# Side-chain swaps in a nanobody designed against a TetR-type protein

The target was an HTH TetR-type domain-containing protein.

Target sequence: MAPKKKFTREQIIDAAFEIARMEGLASITIRKVADRLGSSIAPIYVNFQDAEELIQEVIKKTVQVSQQMLEEMSTGNPFYDIGAASLRFAREYSELFRELVMKPNPYMNDYEQDMGPVLIGQMKQDADLQGFSDEELMMILMKMKIFQLGLSVMVANGLLPEPWDEARAMELLSGAANDVMAAARMRKRAERD

Starting nanobody, numbered sequentially along the chain: QVQLQESGGGLVQPGGSLRLSCAASGSTFNIYSMGWYRQDPGKGRELVALITSPGGTNYAGSVKGRFTISRDNAKNTVYLEMSSLKPEDTAVYYCNALEVGVPGRQRAFWGQGTQVTVSS

A model of the two together, with the target as the first chain:
């Protein structure tokens, strides 16, 4: 008889998460998770009906990891903080970034709905963004969203020039944000005249 | 996914107080930034107050000092304590949950709203 081992639900999810991080979501199988834990498949089936249930838990863990990065990097400016967390995620979880952000997938189908009012509302609490209309804030938001996602794609795929590290990528992102805001303020002042 | 249900709205006289509650179900409440928005007929929703996952709070200028947002993660509930109510505070109040998700993949959840009417 093979030795019986007990694993918590969290230990099994963590093993599957590492497989997804290194190889992608499609590489999660009950056998591979068991092999990574040094286990037979039976303890895995005690906790999960199939690989799809486990994949769903890995998605939840991925979202939690991303949220933790945002909280750890928080400056109180959600406009900057989301961008900074995106770059870190793209670097540290590049395979998951490619699968969940860059590619169509069934796990993120209902994201990106109803986000404008929420993010605009948060931007209005930022001292540096005072005095802009909702339309102006939406344009600033869209410009910065496009910029930070493009930069995150370059980070995840190793497309930045050799001397660039995360700190330099962050400087570029912050500089772009400042430039976009400064140009928006200049346009608004010109309209008054 | 998360489902949100507001309660505590009603009719109140100017200068009065109300406490709104928003109960969340379905998903882990602790990961969401939560907010209260309000909407006049024919207009867009405006932020009233927000409370982040770690507990930081922000308020619209029109309610600062009069309204307090709080959260009870054990009960999966967010609250809005409203005091010194004015006729201008009359609106439908909506609870909101923001899931940041992975980069470029955020989503928001909304409750059905609760009416607050401040009338002399």
């Amino acid at each position: 008889m093979a030795p019986k081992k007990k694993f918590t639900r969290e230990q099994i999810i963590d093993a599957a998460f590492e497989i997804a991080r290194m190889e992608g979501l499609a590489s999660i199988t009950i056998r591979k998770v068991a092999d990574r834990l040094g286990s037979s498949i039976a303890p895995i089936y005690v906790n999960f009906q199939d690989a799809e249930e486990l994949i769903q838990e890995v998605i939840k863990k991925t979202v939690q990891v991303s949220q933790q990065m945002l909280e750890e990097m928080s400056t109180g400016n959600p406009f900057y903080d989301i961008g900074a967390a995106s770059l870190r995620f793209a670097r540290e979880y590049s395979e998951l970034f490619r699968e969940l952000v860059m590619k169509p997938n069934p796990y993120m189908n209902d994201y990106e709905q109803d986000m404008g009012p929420v993010l605009i509302g948060q931007m209005k609490q930022d001292a540096d963004l005072q005095g802009f209309s909702d339309e102006e804030l939406m344009m600033i938001l869209m410009k910065m969203k496009i910029f930070q996602l493009g930069l995150s794609v370059m980070v995840a795929n190793g497309l930045l020039p050799e001397p660039w590290d995360e700190a330099r990528a962050m400087e570029l992102l912050s500089g772009a944000a400042n430039d976009v805001m400064a140009a928006a303020r200049m346009r608004k002042r010109a309209e008054r005249d | 996914q998360v489902q949100l249900q507001e309660s505590g709205g009603g009719l109140v006289q100017p200068g009065g107080s109300l406490r709104l509650s928003c109960a969340a179900s379905g998903s882990t409440f602790n990961i969401y930034s939560m907010g209260w928005y309000r909407q006049d007929p024919g207009k867009g929703r405006e932020l009233v107050a927000l409370i982040t996952s770690p507990g930081g709070t922000n308020y619209a200028g029109s309610v600062k000092g009069r309204f307090t947002i709080s959260r009870d993660n054990a009960k999966n509930t967010v609250y809005l304590e409203m005091s010194s109510l004015k006729p201008e505070d009359t609106a439908v109040y909506y609870c909101n949950a923001l899931e940041v998700g992975v980069p470029g993949r955020q989503r928001a959840f909304w409750g059905q709203g609760t009416q607050v009417t401040v009338s002399s």

All structures and binding outcomes below were predicted by computation, and none was measured in a laboratory.

## Round 1: Y59I + R107A

Predicted binding was essentially unchanged by Y59I + R107A, so the starting design remained the template, the best design so far. In CDR3, binder R107 had formed a salt bridge with target D110 and a hydrogen bond to target Y111; alanine kept only the packing against Y111. Binder Y59 had merely grazed target Q125, and isoleucine made no lasting contact. The salt bridge therefore appeared dispensable here.

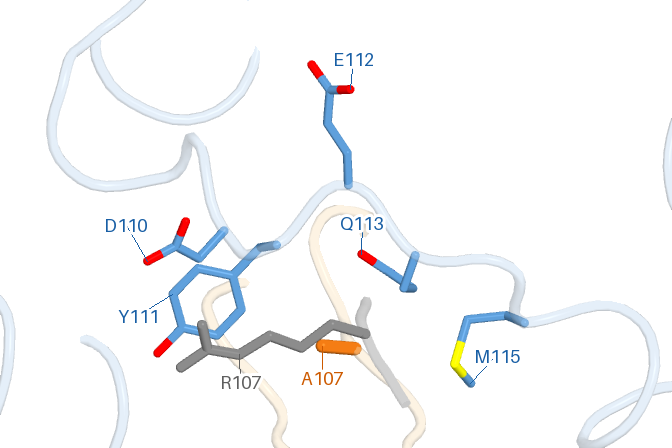
R107A near target D110 and Y111, with the old side chain in gray, the new one in orange and target residues in blue. The close-ups each come from a single predicted structure, whose polar contacts are dashed; the description keeps to bonds found in a majority of the models.

## Round 2: V102N + R107E

The V102N + R107E variant came out far behind in the prediction. It could not be placed reliably on the target, so its contacts were unknown. Binder V102 had sat among the hydrophobic target residues F89, L100, V101 and M108, probably a poor setting for a polar amide. Binder E107 may also have been repelled by target D110.

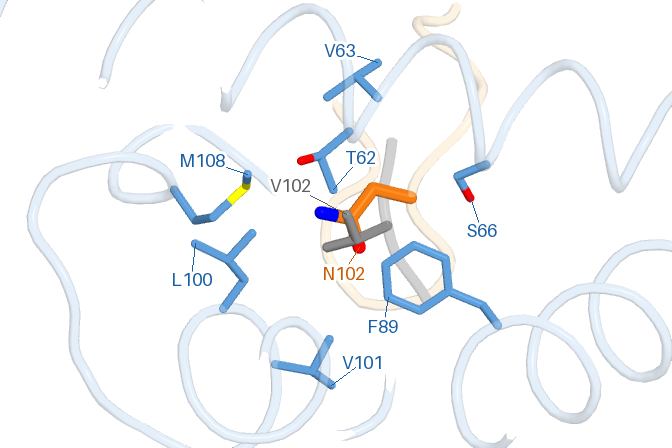
V102N, overlaid on the template's pose, among target F89, L100, V101 and M108.

## Round 3: E99S + R107V

With E99S + R107V, the nanobody was expected to be a weaker binder. No dependable complex emerged. In the template, binder E99 and R107 both hydrogen-bonded to target Y111, and E99 also lay against target V63. Shortening both side chains may have left that tyrosine without its polar partners.

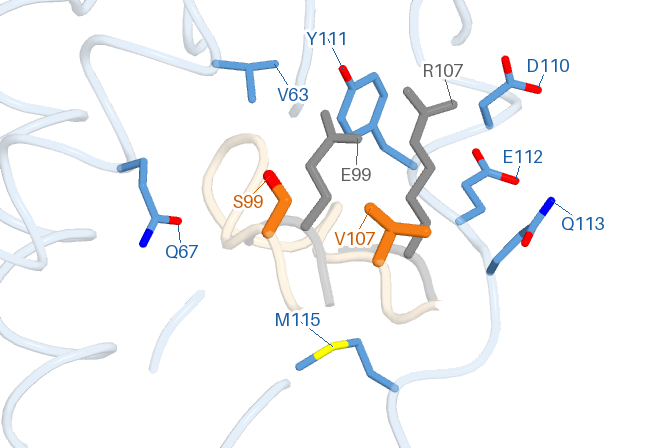
E99S and R107V beside target V63, D110 and Y111.

## Round 4: P54L + G101Y + R107K

The swaps P54L + G101Y + R107K left predicted binding about the same and were not kept. Leucine rested on target E71 as proline had, and lysine preserved the salt bridge to target D110. Binder Y101 retained the backbone hydrogen bond to target S66 and added packing against target M108. That gain may have been offset as binder E99 lost its hold on target Y111.

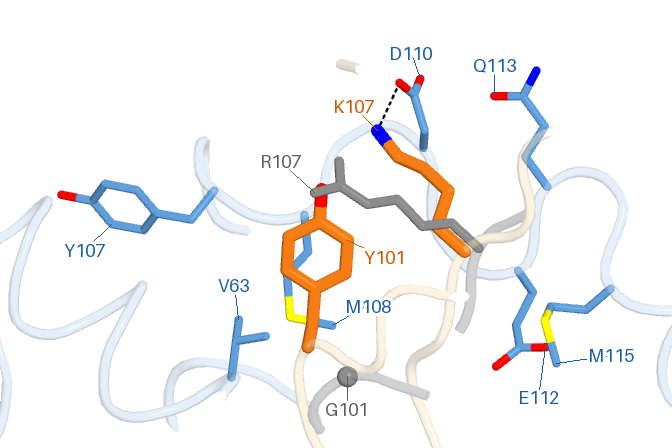
G101Y and R107K with target V63, M108 and D110.

## Round 5: I31L + P54N + R107L

Predicted binding was reduced by I31L + P54N + R107L. The variant's placement was uncertain. Previously, binder I31 had brushed target V63, Q64 and Q67, P54 had leaned on target E71, and R107 had paired with target D110. Leucine cannot form that salt bridge, but neither could the tolerated alanine of round 1, so the contacts offered no clear explanation.

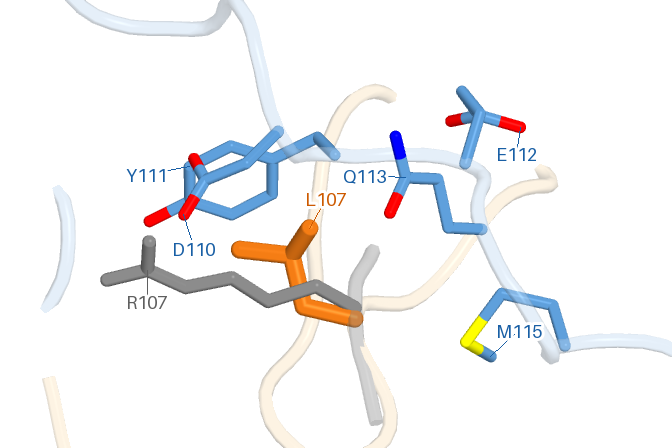
R107L, superimposed on the template's pose, near target D110 and Y111.

## Round 6: I31V + E99L + R105G

Combining I31V + E99L + R105G sharply reduced predicted binding. No reliable binding mode was found. Binder R105 had hydrogen-bonded to the backbone of target L100 and V101 while lying against target M108 and Y111. Glycine has no side chain for either role, and binder L99 could not replace glutamate's hydrogen bond to target Y111. These losses seemed likelier causes than the conservative swap at the peripheral binder position 31.

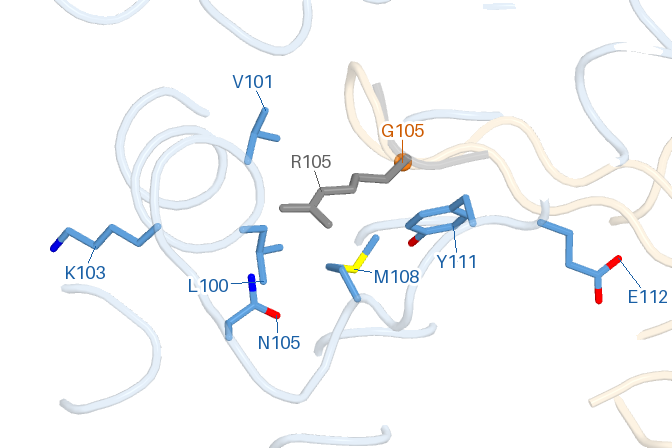
R105G with target L100, V101, M108 and Y111.

## Round 7: L50M + G56R

The CDR2 pair L50M + G56R came out ahead in the prediction, and this variant became the template. Binder R56 reached target S74 with a hydrogen bond, where glycine had made no stable contact. Binder M50 touched target Q122 less than leucine had, but the framework gained hydrogen bonds from binder Y37 to target Q122 and between the backbones of binder L47 and target G121. The added polar contacts plausibly explained the gain, although neither swap was tested alone.

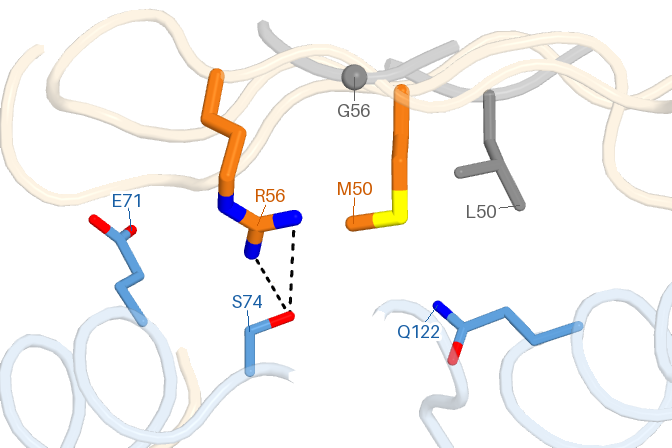
L50M and G56R with target E71, S74 and Q122.

## Round 8: I31L + P54E + P103V

Against the new template, I31L + P54E + P103V was expected to give a weaker binder. Binder V103 kept proline's packing on target S86 and F89, extended it to target F97 and V101, and made backbone hydrogen bonds to target S86 and Q148. However, binder position 31 lost a backbone hydrogen bond to target Q67, and the framework bonds from round 7 disappeared. Binder E54 also failed to keep proline's contact with target E71, perhaps because like charges repel.

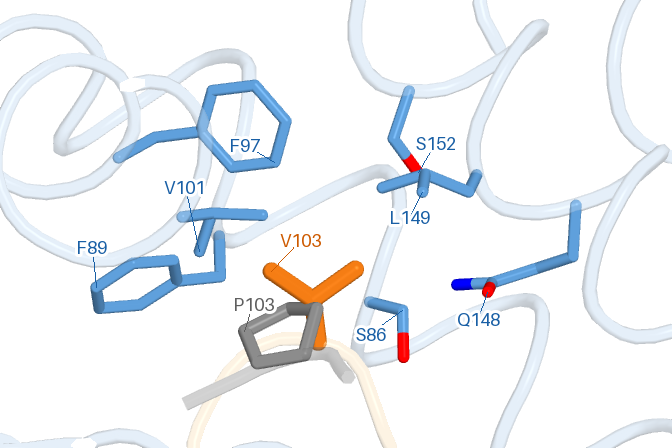
P103V among target S86, F89, F97, V101 and Q148.

## Round 9: M50Y + V102F + Q106L

The M50Y + V102F + Q106L variant fell behind in the prediction. Binder Y50 packed against target Q122, F102 reached target T62 and V63 while leaving target V101, and L106 met target I82, M115 and L119. Yet the backbone hydrogen bond between binder Q106 and target E112 was lost, as were the framework bonds from round 7. More hydrophobic contact apparently did not compensate for them.

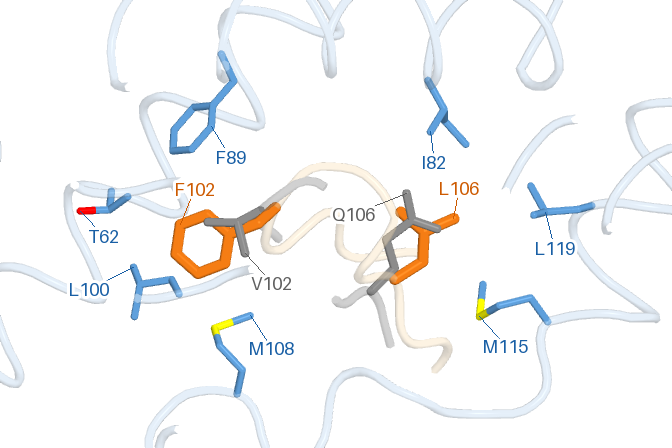
V102F and Q106L with target T62, I82, F89, M115 and L119.

## Round 10: M50L + G101L + A108S

Little changed in predicted binding with M50L + G101L + A108S, and the template was retained. Binder L101 kept the backbone bond to target S66 and settled against target T62, V63, L100, M108 and Y111. Binder S108 hydrogen-bonded to the backbone of target D114, where alanine had only skimmed the surface, while L50, like methionine, grazed target Q122. Lost framework contacts with target G121 may have cancelled the gains.

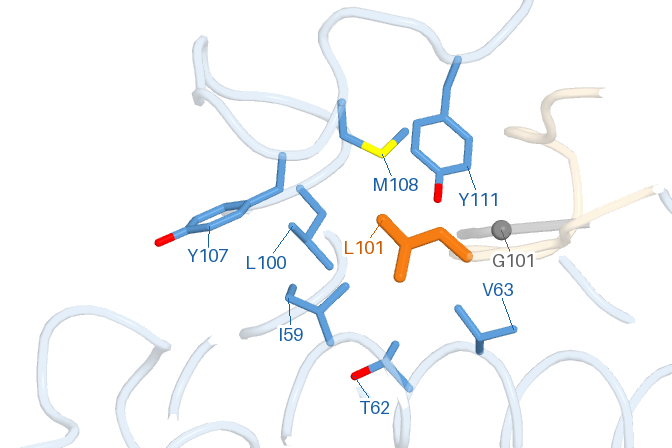
G101L among target T62, V63, L100, M108 and Y111.

## Round 11: V102M + R107F

A much weaker binder was expected from V102M + R107F. The complex could not be modelled with confidence. Methionine is hydrophobic but may have fitted the patch around target F89 less well than compact valine, and phenylalanine brought bulk without charge to the position facing target D110. The two effects could not be separated.

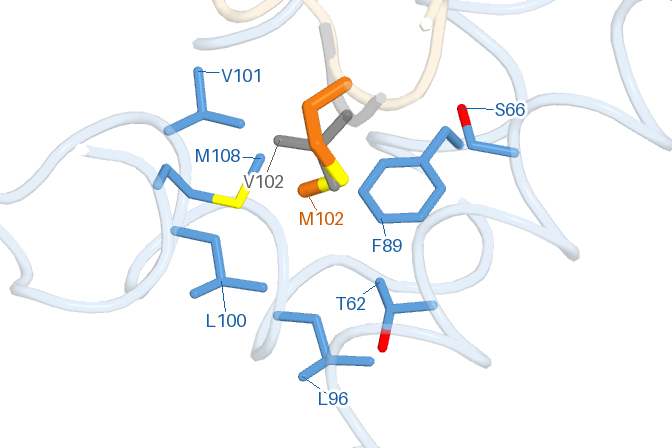
V102M with target F89, L100, V101 and M108.

## Round 12: P54V + G101L

The P54V + G101L variant came out about level in the prediction and was not carried forward. Binder V54 maintained the packing on target E71. Binder L101 again kept its backbone bond and added broad contact, including target I59, Y107 and Y111. Meanwhile, the framework lost contacts with target G121, and binder E99 stopped packing against target Y111. As in rounds 4 and 10, filling this space seemed to trade one set of contacts for another.

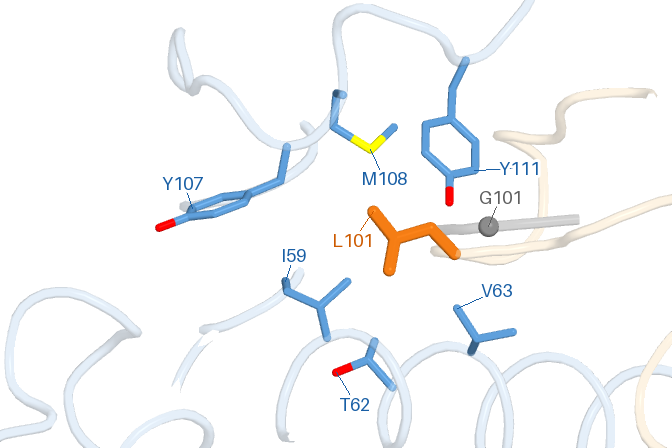
G101L beside target I59, T62, V63, Y107, M108 and Y111.

## Round 13: T52F + E99D + V100N

Predicted binding was greatly improved by T52F + E99D + V100N, and all three swaps entered the template. Binder N100 kept valine's packing against target L70 and added a hydrogen bond to target Q67, a natural partner for an amide. The shorter binder D99 left target V63 but still bonded to target Y111, while F52, like threonine, scarcely reached target E71.

Elsewhere, binder Q1, R105 and R107 gained hydrogen bonds to target D110, the K103 backbone and Y111, respectively, although binder I31 lost its bond to target Q67. A better-seated CDR3 was a plausible explanation, but no single swap could be credited.

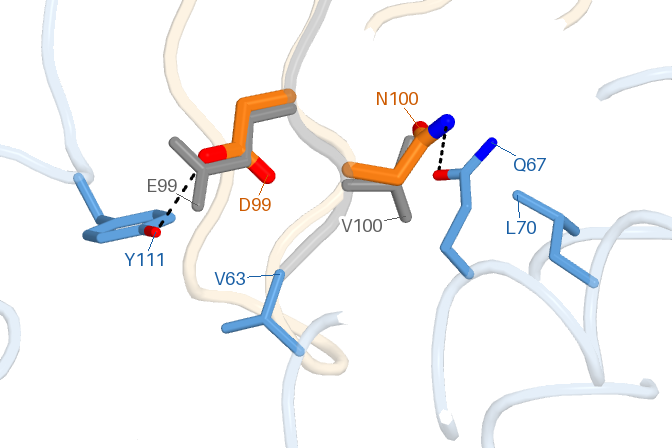
E99D and V100N with target V63, Q67, L70 and Y111.

## Round 14: M50L + N100V

The reversions M50L + N100V reduced predicted binding. Binder V100 lay against target L70 and I82 but could not hydrogen-bond to target Q67, and neighbouring binder G101 lost its backbone bond to target S66. Binder position 50 made only glancing contact with either side chain. Because M50L had been tolerated alongside other swaps in round 10, the loss of asparagine was the likelier cause.

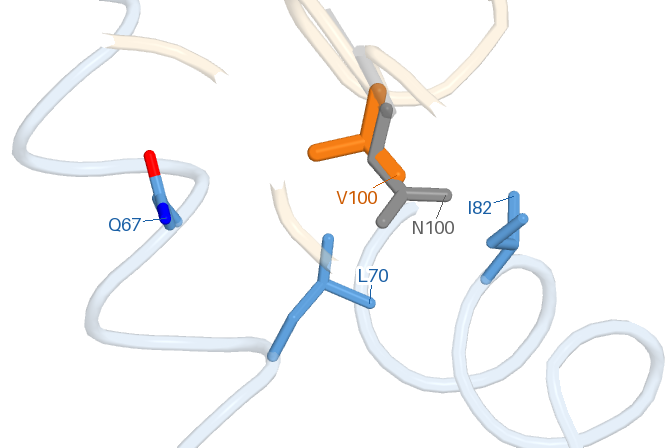
N100V beside target Q67, L70 and I82.

## Round 15: L98D + D99H + R107H

With L98D + D99H + R107H, the design came out far behind the template in the prediction. Its position on the target was unresolved. Binder L98 had covered target M115 and V118, a nonpolar surface where burying aspartate would probably be costly. The two histidines, largely neutral, may also have disrupted the bonds that binder D99 and R107 made around target D110 and Y111.

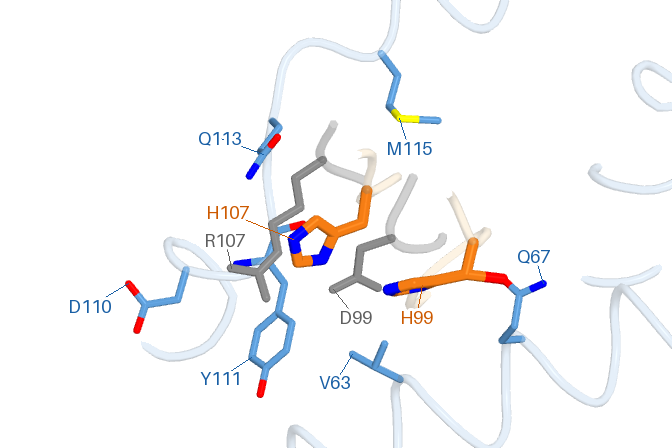
D99H and R107H near target Q67, D110 and Y111.

## Final design

The best design came from round 13 and carried L50M + T52F + G56R + E99D + V100N. It was expected to be a much stronger binder than the starting nanobody, and its interface was modelled with confidence.

Final sequence: QVQLQESGGGLVQPGGSLRLSCAASGSTFNIYSMGWYRQDPGKGRELVAMIFSPGRTNYAGSVKGRFTISRDNAKNTVYLEMSSLKPEDTAVYYCNALDNGVPGRQRAFWGQGTQVTVSS

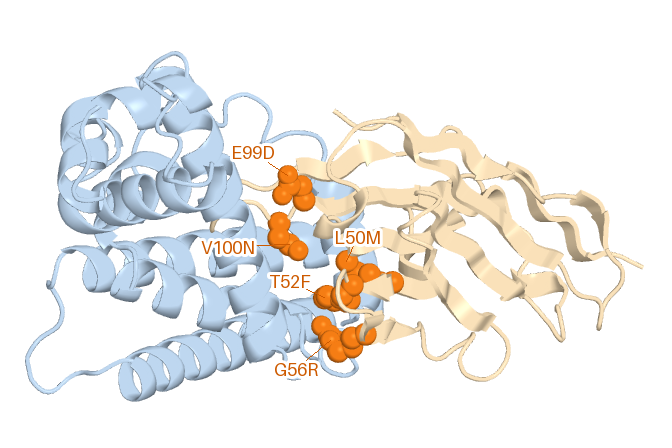
The whole final complex, with the target in pale blue, the binder in pale orange and side chains that differ from the start as orange spheres.

## What the predictions favored

CDR3 carried most of the modelled interface. The predictions favored hydrophobic binder residues on the nonpolar patches: L98 on target M115 and V118, and compact V102 and P103 around target F89. Alongside these they favored hydrogen-bonding partners, with binder D99 facing target Y111, N100 facing target Q67, and R105 and Q106 engaging the target backbone. Outside CDR3, binder Y37, L47 and W110 held the target stretch from D114 to Q125, and the long, polar R56 reached target S74.

Larger residues at binder position 101 were accommodated without net predicted gain. Binder position 107 accepted lysine or alanine in place of arginine, whereas variants with glutamate, histidine or larger hydrophobic residues there fell behind. Since swaps always came in groups, the remaining cautions are also inferences: the predictions disfavored replacing binder V102, removing the R105 side chain, losing the acid at position 99, placing an acid at 54 or 98, and adding bulk at the expense of existing hydrogen bonds.